The target was a bacterial ureidoglycolate lyase.

Target sequence: MWFNKQVSCVAGPFDEVHRPRVSAQFDYEGELGVVIGRRCRHVRAEEAMAMVAGYVVINDMSVRDWQLRAPTHTLGKSFDTHGPFGPWLVTRDEIPDPHALRLRTWVNGELRQDGNTAQMIHRIEAMLVELTTAFTLEPGDVLSTGSPAGVGGLMDPPRYLVPGDVVRVEIEGIGHIENRVVEEPLETAR

The starting design, a 94-residue minibinder: GEFTEEDPKAKLKEVDAKAKELGAKNYYIFYIKVNAESEKHKRIAQALVEAAKEKAGVLYREDIDVIVDGQPVILIFLVVPKRDFGHFLVNEPQ

Every structure and binding outcome here was predicted by a computer model, and none was measured.

We began with K82G, in a binder loop where Lys82 hydrogen-bonded to the backbone of the target's Val10. Predicted binding was far weaker, and the start remained the working design. The variant could not be placed on the target reliably, so its contacts were unknown. Removing the whole side chain may have left the loop too flexible.

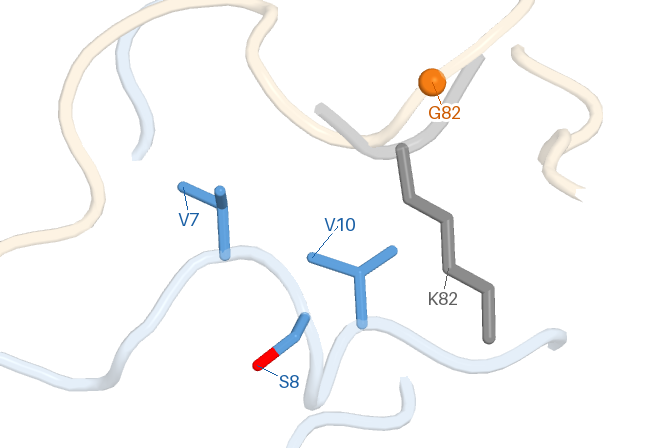
K82G laid onto the earlier pose near target Val7, Ser8 and Val10, with the old side chain gray, the new residue orange and the target blue. The close-ups each come from a single predicted structure, whose polar contacts are dashed; some don't hold up in repeat predictions, and the text doesn't count them.

N91P changed the binder's fourth strand. Asn91 lay against the target's Trp2, Met127 and Thr145, bonded to the backbone of Met1, and paired its own backbone with Ser144 and Gly146. This variant was expected to be a far weaker binder and was dropped. Proline still touched that stretch but made none of the hydrogen bonds. With no amide hydrogen and a constrained backbone, it probably disrupted the strand pairing.

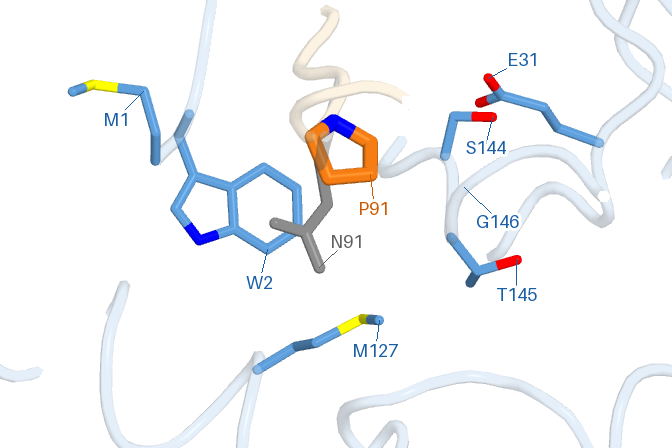
N91P among target Met1, Trp2, Met127, Ser144, Thr145 and Gly146.

F85Y added a hydroxyl to the binder's Phe85, a loop residue nestled among the target's Val7, Val10, Phe85 and Val142. Predicted binding became much weaker, so phenylalanine stayed. Tyrosine found no lasting contact, and the binder's Tyr28 lost its hold on target Ala11, Gly12 and the Phe85 backbone. That greasy site presumably could not accommodate a hydroxyl.

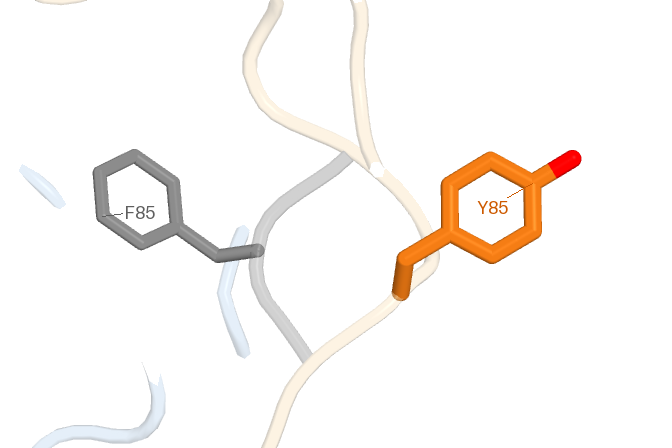
F85Y, with the old binder laid onto the new pose and no target residue near enough to draw.

Back on the fourth strand came L89P. The binder's Leu89 touched target Trp2, Asn4, Leu131, Phe135 and Leu143, and made backbone hydrogen bonds with Val142 and Ser144. The change was rejected, with far weaker predicted binding. Proline lost Asn4, Phe135 and the bond to Val142, suggesting damage to both hydrophobic packing and strand pairing.

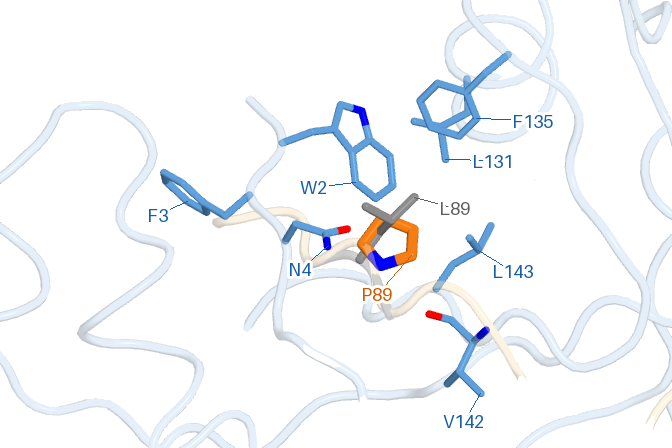
L89P beside target Trp2, Asn4, Leu131, Phe135, Val142 and Leu143.

Near the binder's N-terminus, E5T replaced a loop glutamate that hydrogen-bonded to the target's His176. Predicted binding was essentially unchanged, and Glu5 stayed. Threonine had no consistent partner, so the original bond probably contributed little.

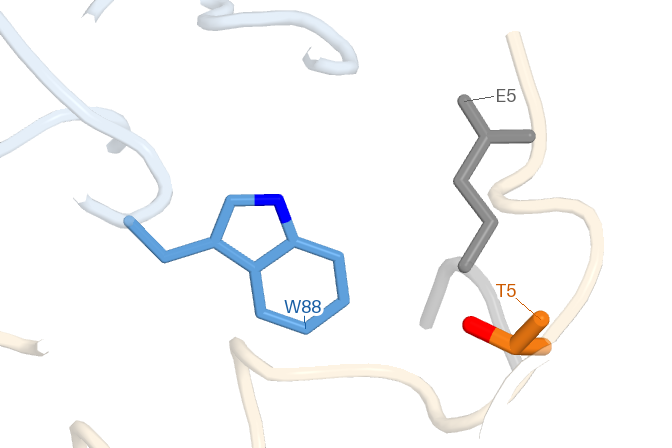
E5T near target Trp88, with the old binder laid onto the new pose.

L48A shortened a leucine in the binder's second helix that rested on the target's Pro139. The variant was expected to be a weaker binder and was set aside. Alanine only grazed target Ala53, which the binder's Ile44 left in favor of Thr91. A methyl group was probably too short to span the gap between helix and target.

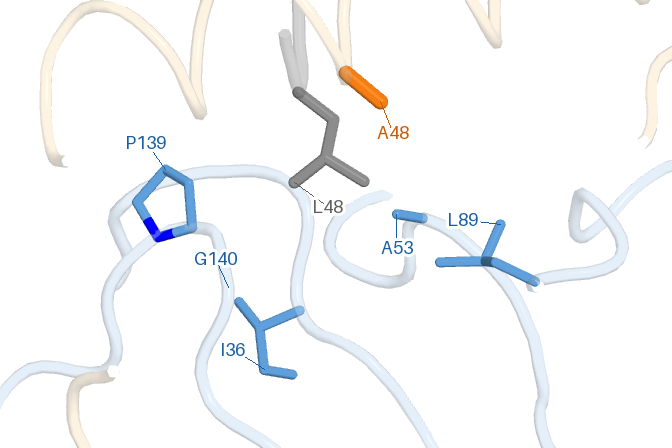
L48A with target Ile36, Ala53, Leu89, Pro139 and Gly140.

D84F altered the loop before the binder's fourth strand, where Asp84 had no regular contact with the target. Predicted binding was stronger, and this became the working design. Phe84 settled against target Pro139 and Gly140, while the binder's Lys82 gained contact with Ser8. A few contacts disappeared, including that of binder Leu48 with Pro139. The ring likely helped by covering the proline and the exposed backbone at glycine, a surface poorly suited to a carboxylate.

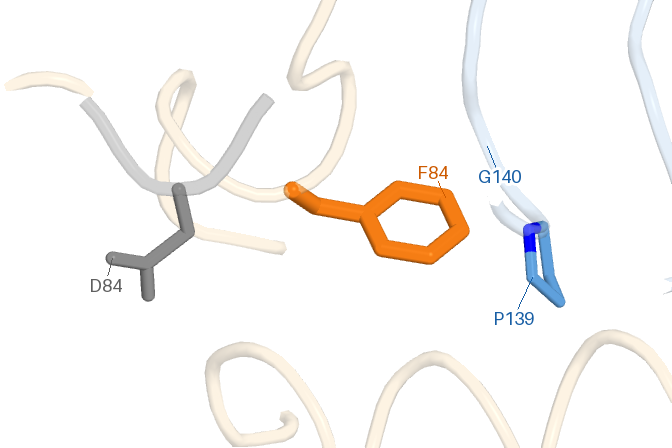
D84F beside target Pro139 and Gly140.

F84I then exchanged that ring on target Pro139 and Gly140 for isoleucine. Weaker predicted binding kept Phe84 in place. Isoleucine merely brushed those two residues and Asp141. Being hydrophobic was apparently not enough, and a side chain branching so near the backbone may have had the wrong shape.

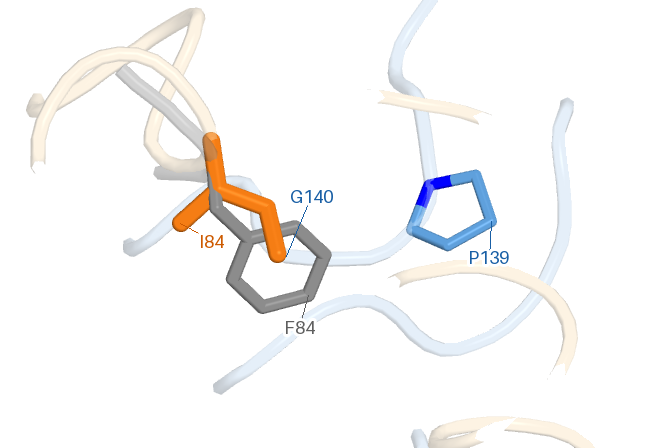
F84I beside target Pro139 and Gly140.

In the binder's second helix, H41S replaced a histidine that lay against target Thr91, Asp93 and Glu94 and hydrogen-bonded to Thr91 and Glu94. This variant was expected to be a stronger binder, and H41S joined D84F in the working design. Serine kept the bond to Thr91 and bonded to Asp93 through its backbone. The binder's Ser38 also bonded to Asp93 and its Asn35 packed against Glu94, although its Lys40 lost a salt bridge with Asp93. A smaller residue may have let the start of the helix sit better against this acidic patch.

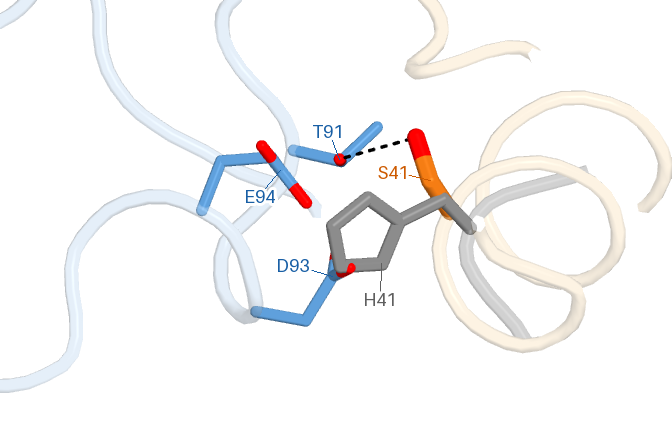
H41S with target Thr91, Asp93 and Glu94.

L48E put a charge at binder position 48, where leucine now leaned on the target's Ala53. Predicted binding held about level, and leucine was retained. Glutamate kept that contact and hydrogen-bonded to the backbone of target Gly140. Taken with the alanine variant, this suggested that reach mattered more here than hydrophobicity.

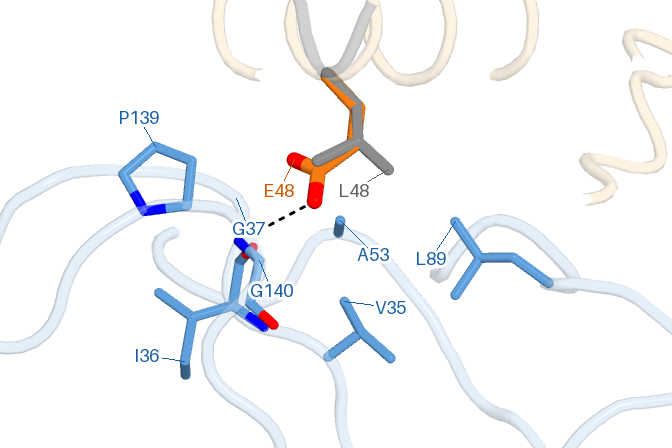
L48E among target Val35, Ile36, Ala53, Leu89, Pro139 and Gly140.

F84L returned to the binder ring covering target Pro139 and Gly140. The variant was expected to bind about as well, and the working design kept Phe84. Leucine packed against Gly140 alone. It branches farther from the backbone than isoleucine, which may explain why it stood in for the ring more successfully.

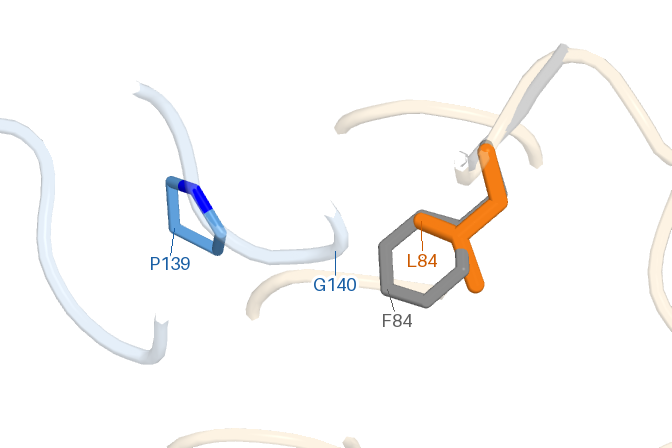
F84L beside target Pro139 and Gly140.

Farther along the binder's second helix, K55H replaced a lysine that formed a salt bridge with target Asp141 and a hydrogen bond to the backbone of Pro139. There was no real difference in predicted binding, and the change was not kept. Histidine gave up both interactions and rested on target Glu138. Either that contact compensated, or the polar pairs had been worth little.

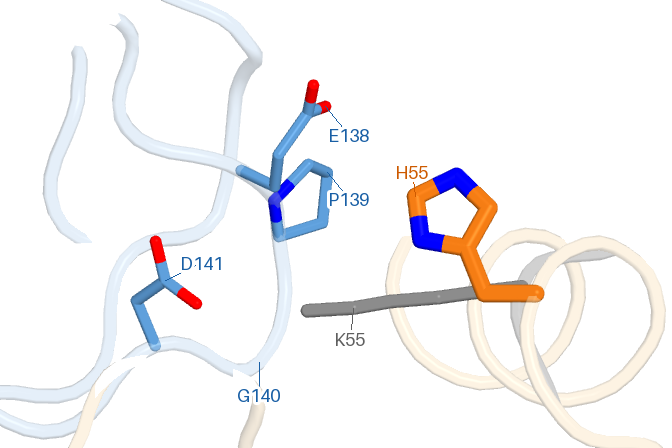
K55H with target Glu138, Pro139, Gly140 and Asp141.

Y31V fell in the binder's first strand, where Tyr31 touched target Pro87 and Trp88 and shared backbone hydrogen bonding with the target's Leu89. Predicted binding came out stronger, making the working design Y31V+H41S+D84F. Valine kept Trp88 and the backbone pairing but lost Pro87, so the contacts did not explain the gain. One possibility was that valine's preference for strands steadied this segment.

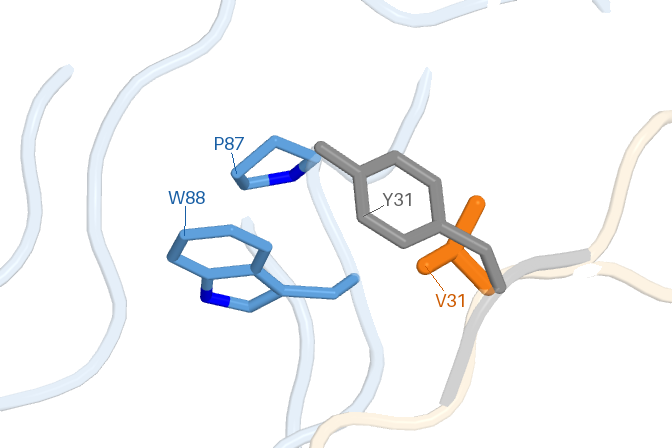
Y31V next to target Pro87 and Trp88.

L12F enlarged a residue of the binder's first helix that touched the target's Phe14. The variant was expected to be a comparable binder, so Leu12 stayed. The ring reached Pro13 as well as Phe14, and the binder's N-terminal region picked up other contacts. Extra packing at this edge apparently added little.

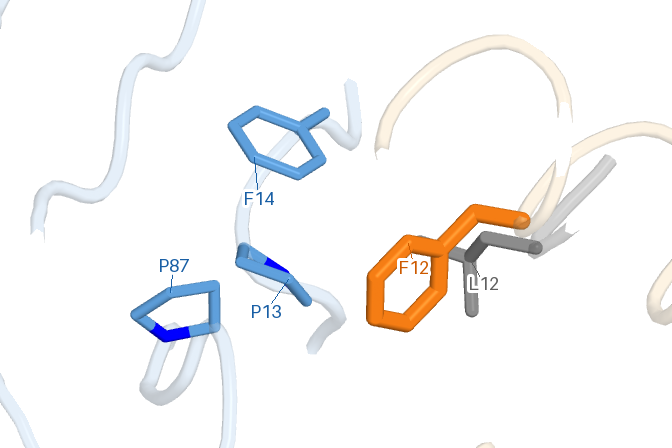
L12F near target Pro13, Phe14 and Pro87.

K82V revisited the binder's Lys82, which by now bonded to the backbones of target Ser8 and Val10 and also lay against Val10. Predicted binding hardly moved, and lysine remained. Valine preserved the packing on Val10 without either hydrogen bond. Those bonds therefore looked dispensable, and glycine's trouble more likely came from flexibility or from having no side chain at all.

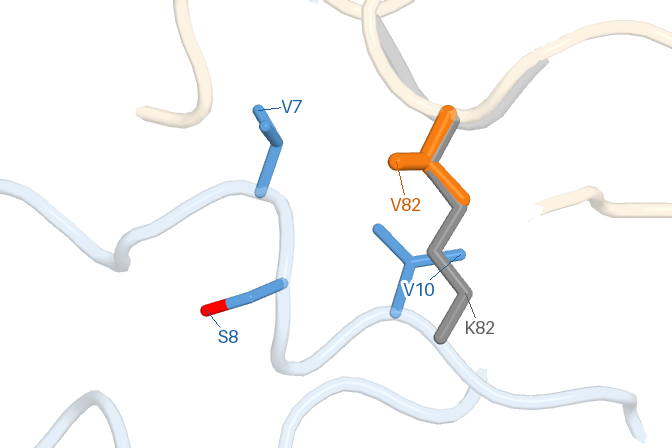
K82V near target Val7, Ser8 and Val10.

E92L removed a charge from the binder's fourth strand. Glu92 formed a salt bridge with target Lys77 but sat close to the acidic Glu29 and Asp60, while touching Phe3 and pairing with the backbone of Met1. With predicted binding much the same, the change was not adopted. Leucine retained the Met1 and Phe3 contacts. Losing attraction and repulsion together may have roughly cancelled out.

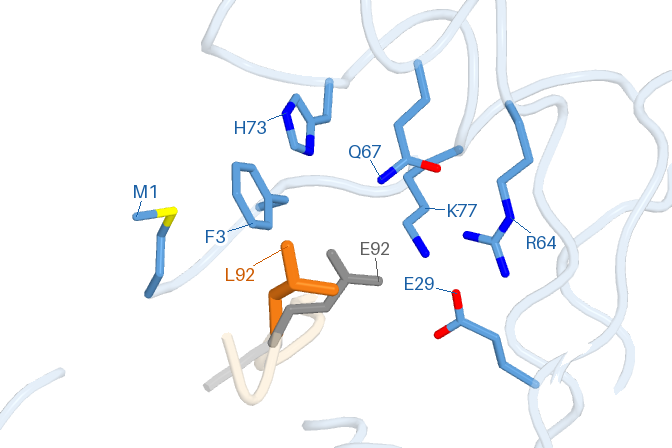
E92L among target Met1, Phe3, Glu29 and Lys77.

On the same strand, V90H replaced a valine that touched target Lys5, Asp60 and Ser144 and paired with the backbone of Phe3. This variant was expected to bind similarly, and Val90 stayed. Histidine kept the pairing, touched more neighbors and hydrogen-bonded to Asp60. However, the binder's Phe88 lost target Ile58, and its Asn91 lost Met127 and the bond to Gly146, perhaps offsetting the gains.

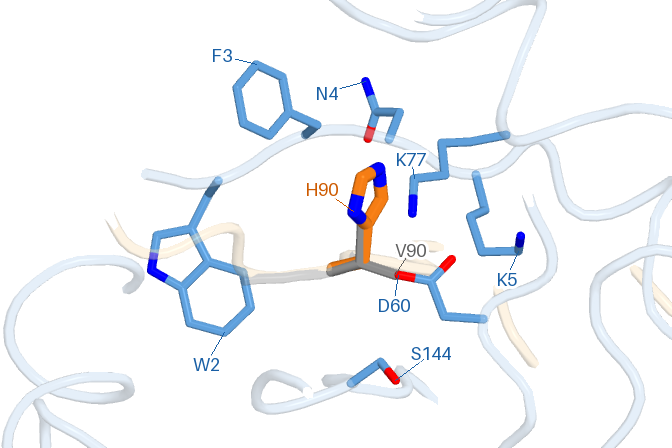
V90H with target Phe3, Asn4, Lys5, Asp60, Lys77 and Ser144.

R83K swapped one positive side chain for another in a binder loop, where Arg83 only skimmed the target's Val7. Predicted binding was about the same, and arginine was kept. Lysine made equally faint contact, as might be expected at a position with little role in the interface.

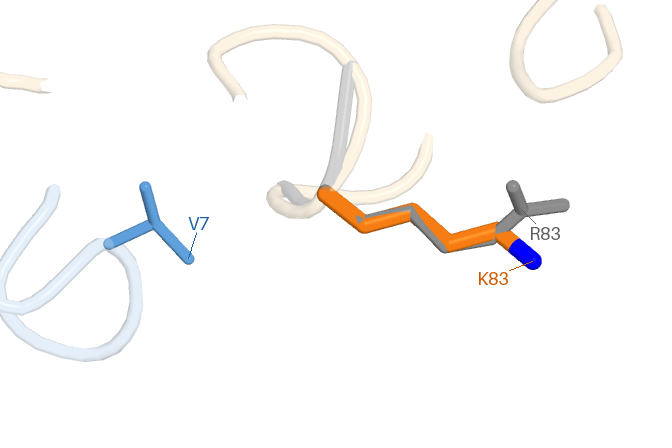
R83K near target Val7.

The best design overall was thus Y31V+H41S+D84F. Its interface was modelled with confidence, and it was expected to be a far stronger binder than the start.

Its sequence: GEFTEEDPKAKLKEVDAKAKELGAKNYYIFVIKVNAESEKSKRIAQALVEAAKEKAGVLYREDIDVIVDGQPVILIFLVVPKRFFGHFLVNEPQ

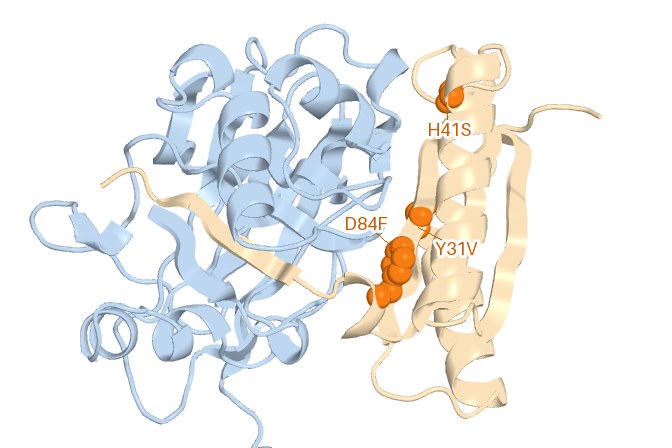
The whole final complex, with the target pale blue, the binder pale orange and the side chains changed by Y31V+H41S+D84F as orange spheres.

So what did this target want from a binder? The predictions favored a strand, binder residues 87 to 92, that paired with the target's N-terminal residues on one side and Val142 to Gly146 on the other, with the binder's hydrophobic Phe88 and Leu89 tucked in. In the preceding binder loop, they favored phenylalanine at 85, phenylalanine or leucine at 84, and a side chain at 82 that could rest on target Val10.

Elsewhere on the binder, they preferred valine at 31 beside target Trp88, a small polar serine at 41 facing target Thr91 and Asp93, and enough length at 48 to reach the surface. Positions 5, 12, 55, 83, 90 and 92 tolerated the one alternative tried at each. What the predictions argued against was proline at 89 or 91, glycine at 82 and tyrosine at 85, and, less severely, alanine at 48 and isoleucine at 84.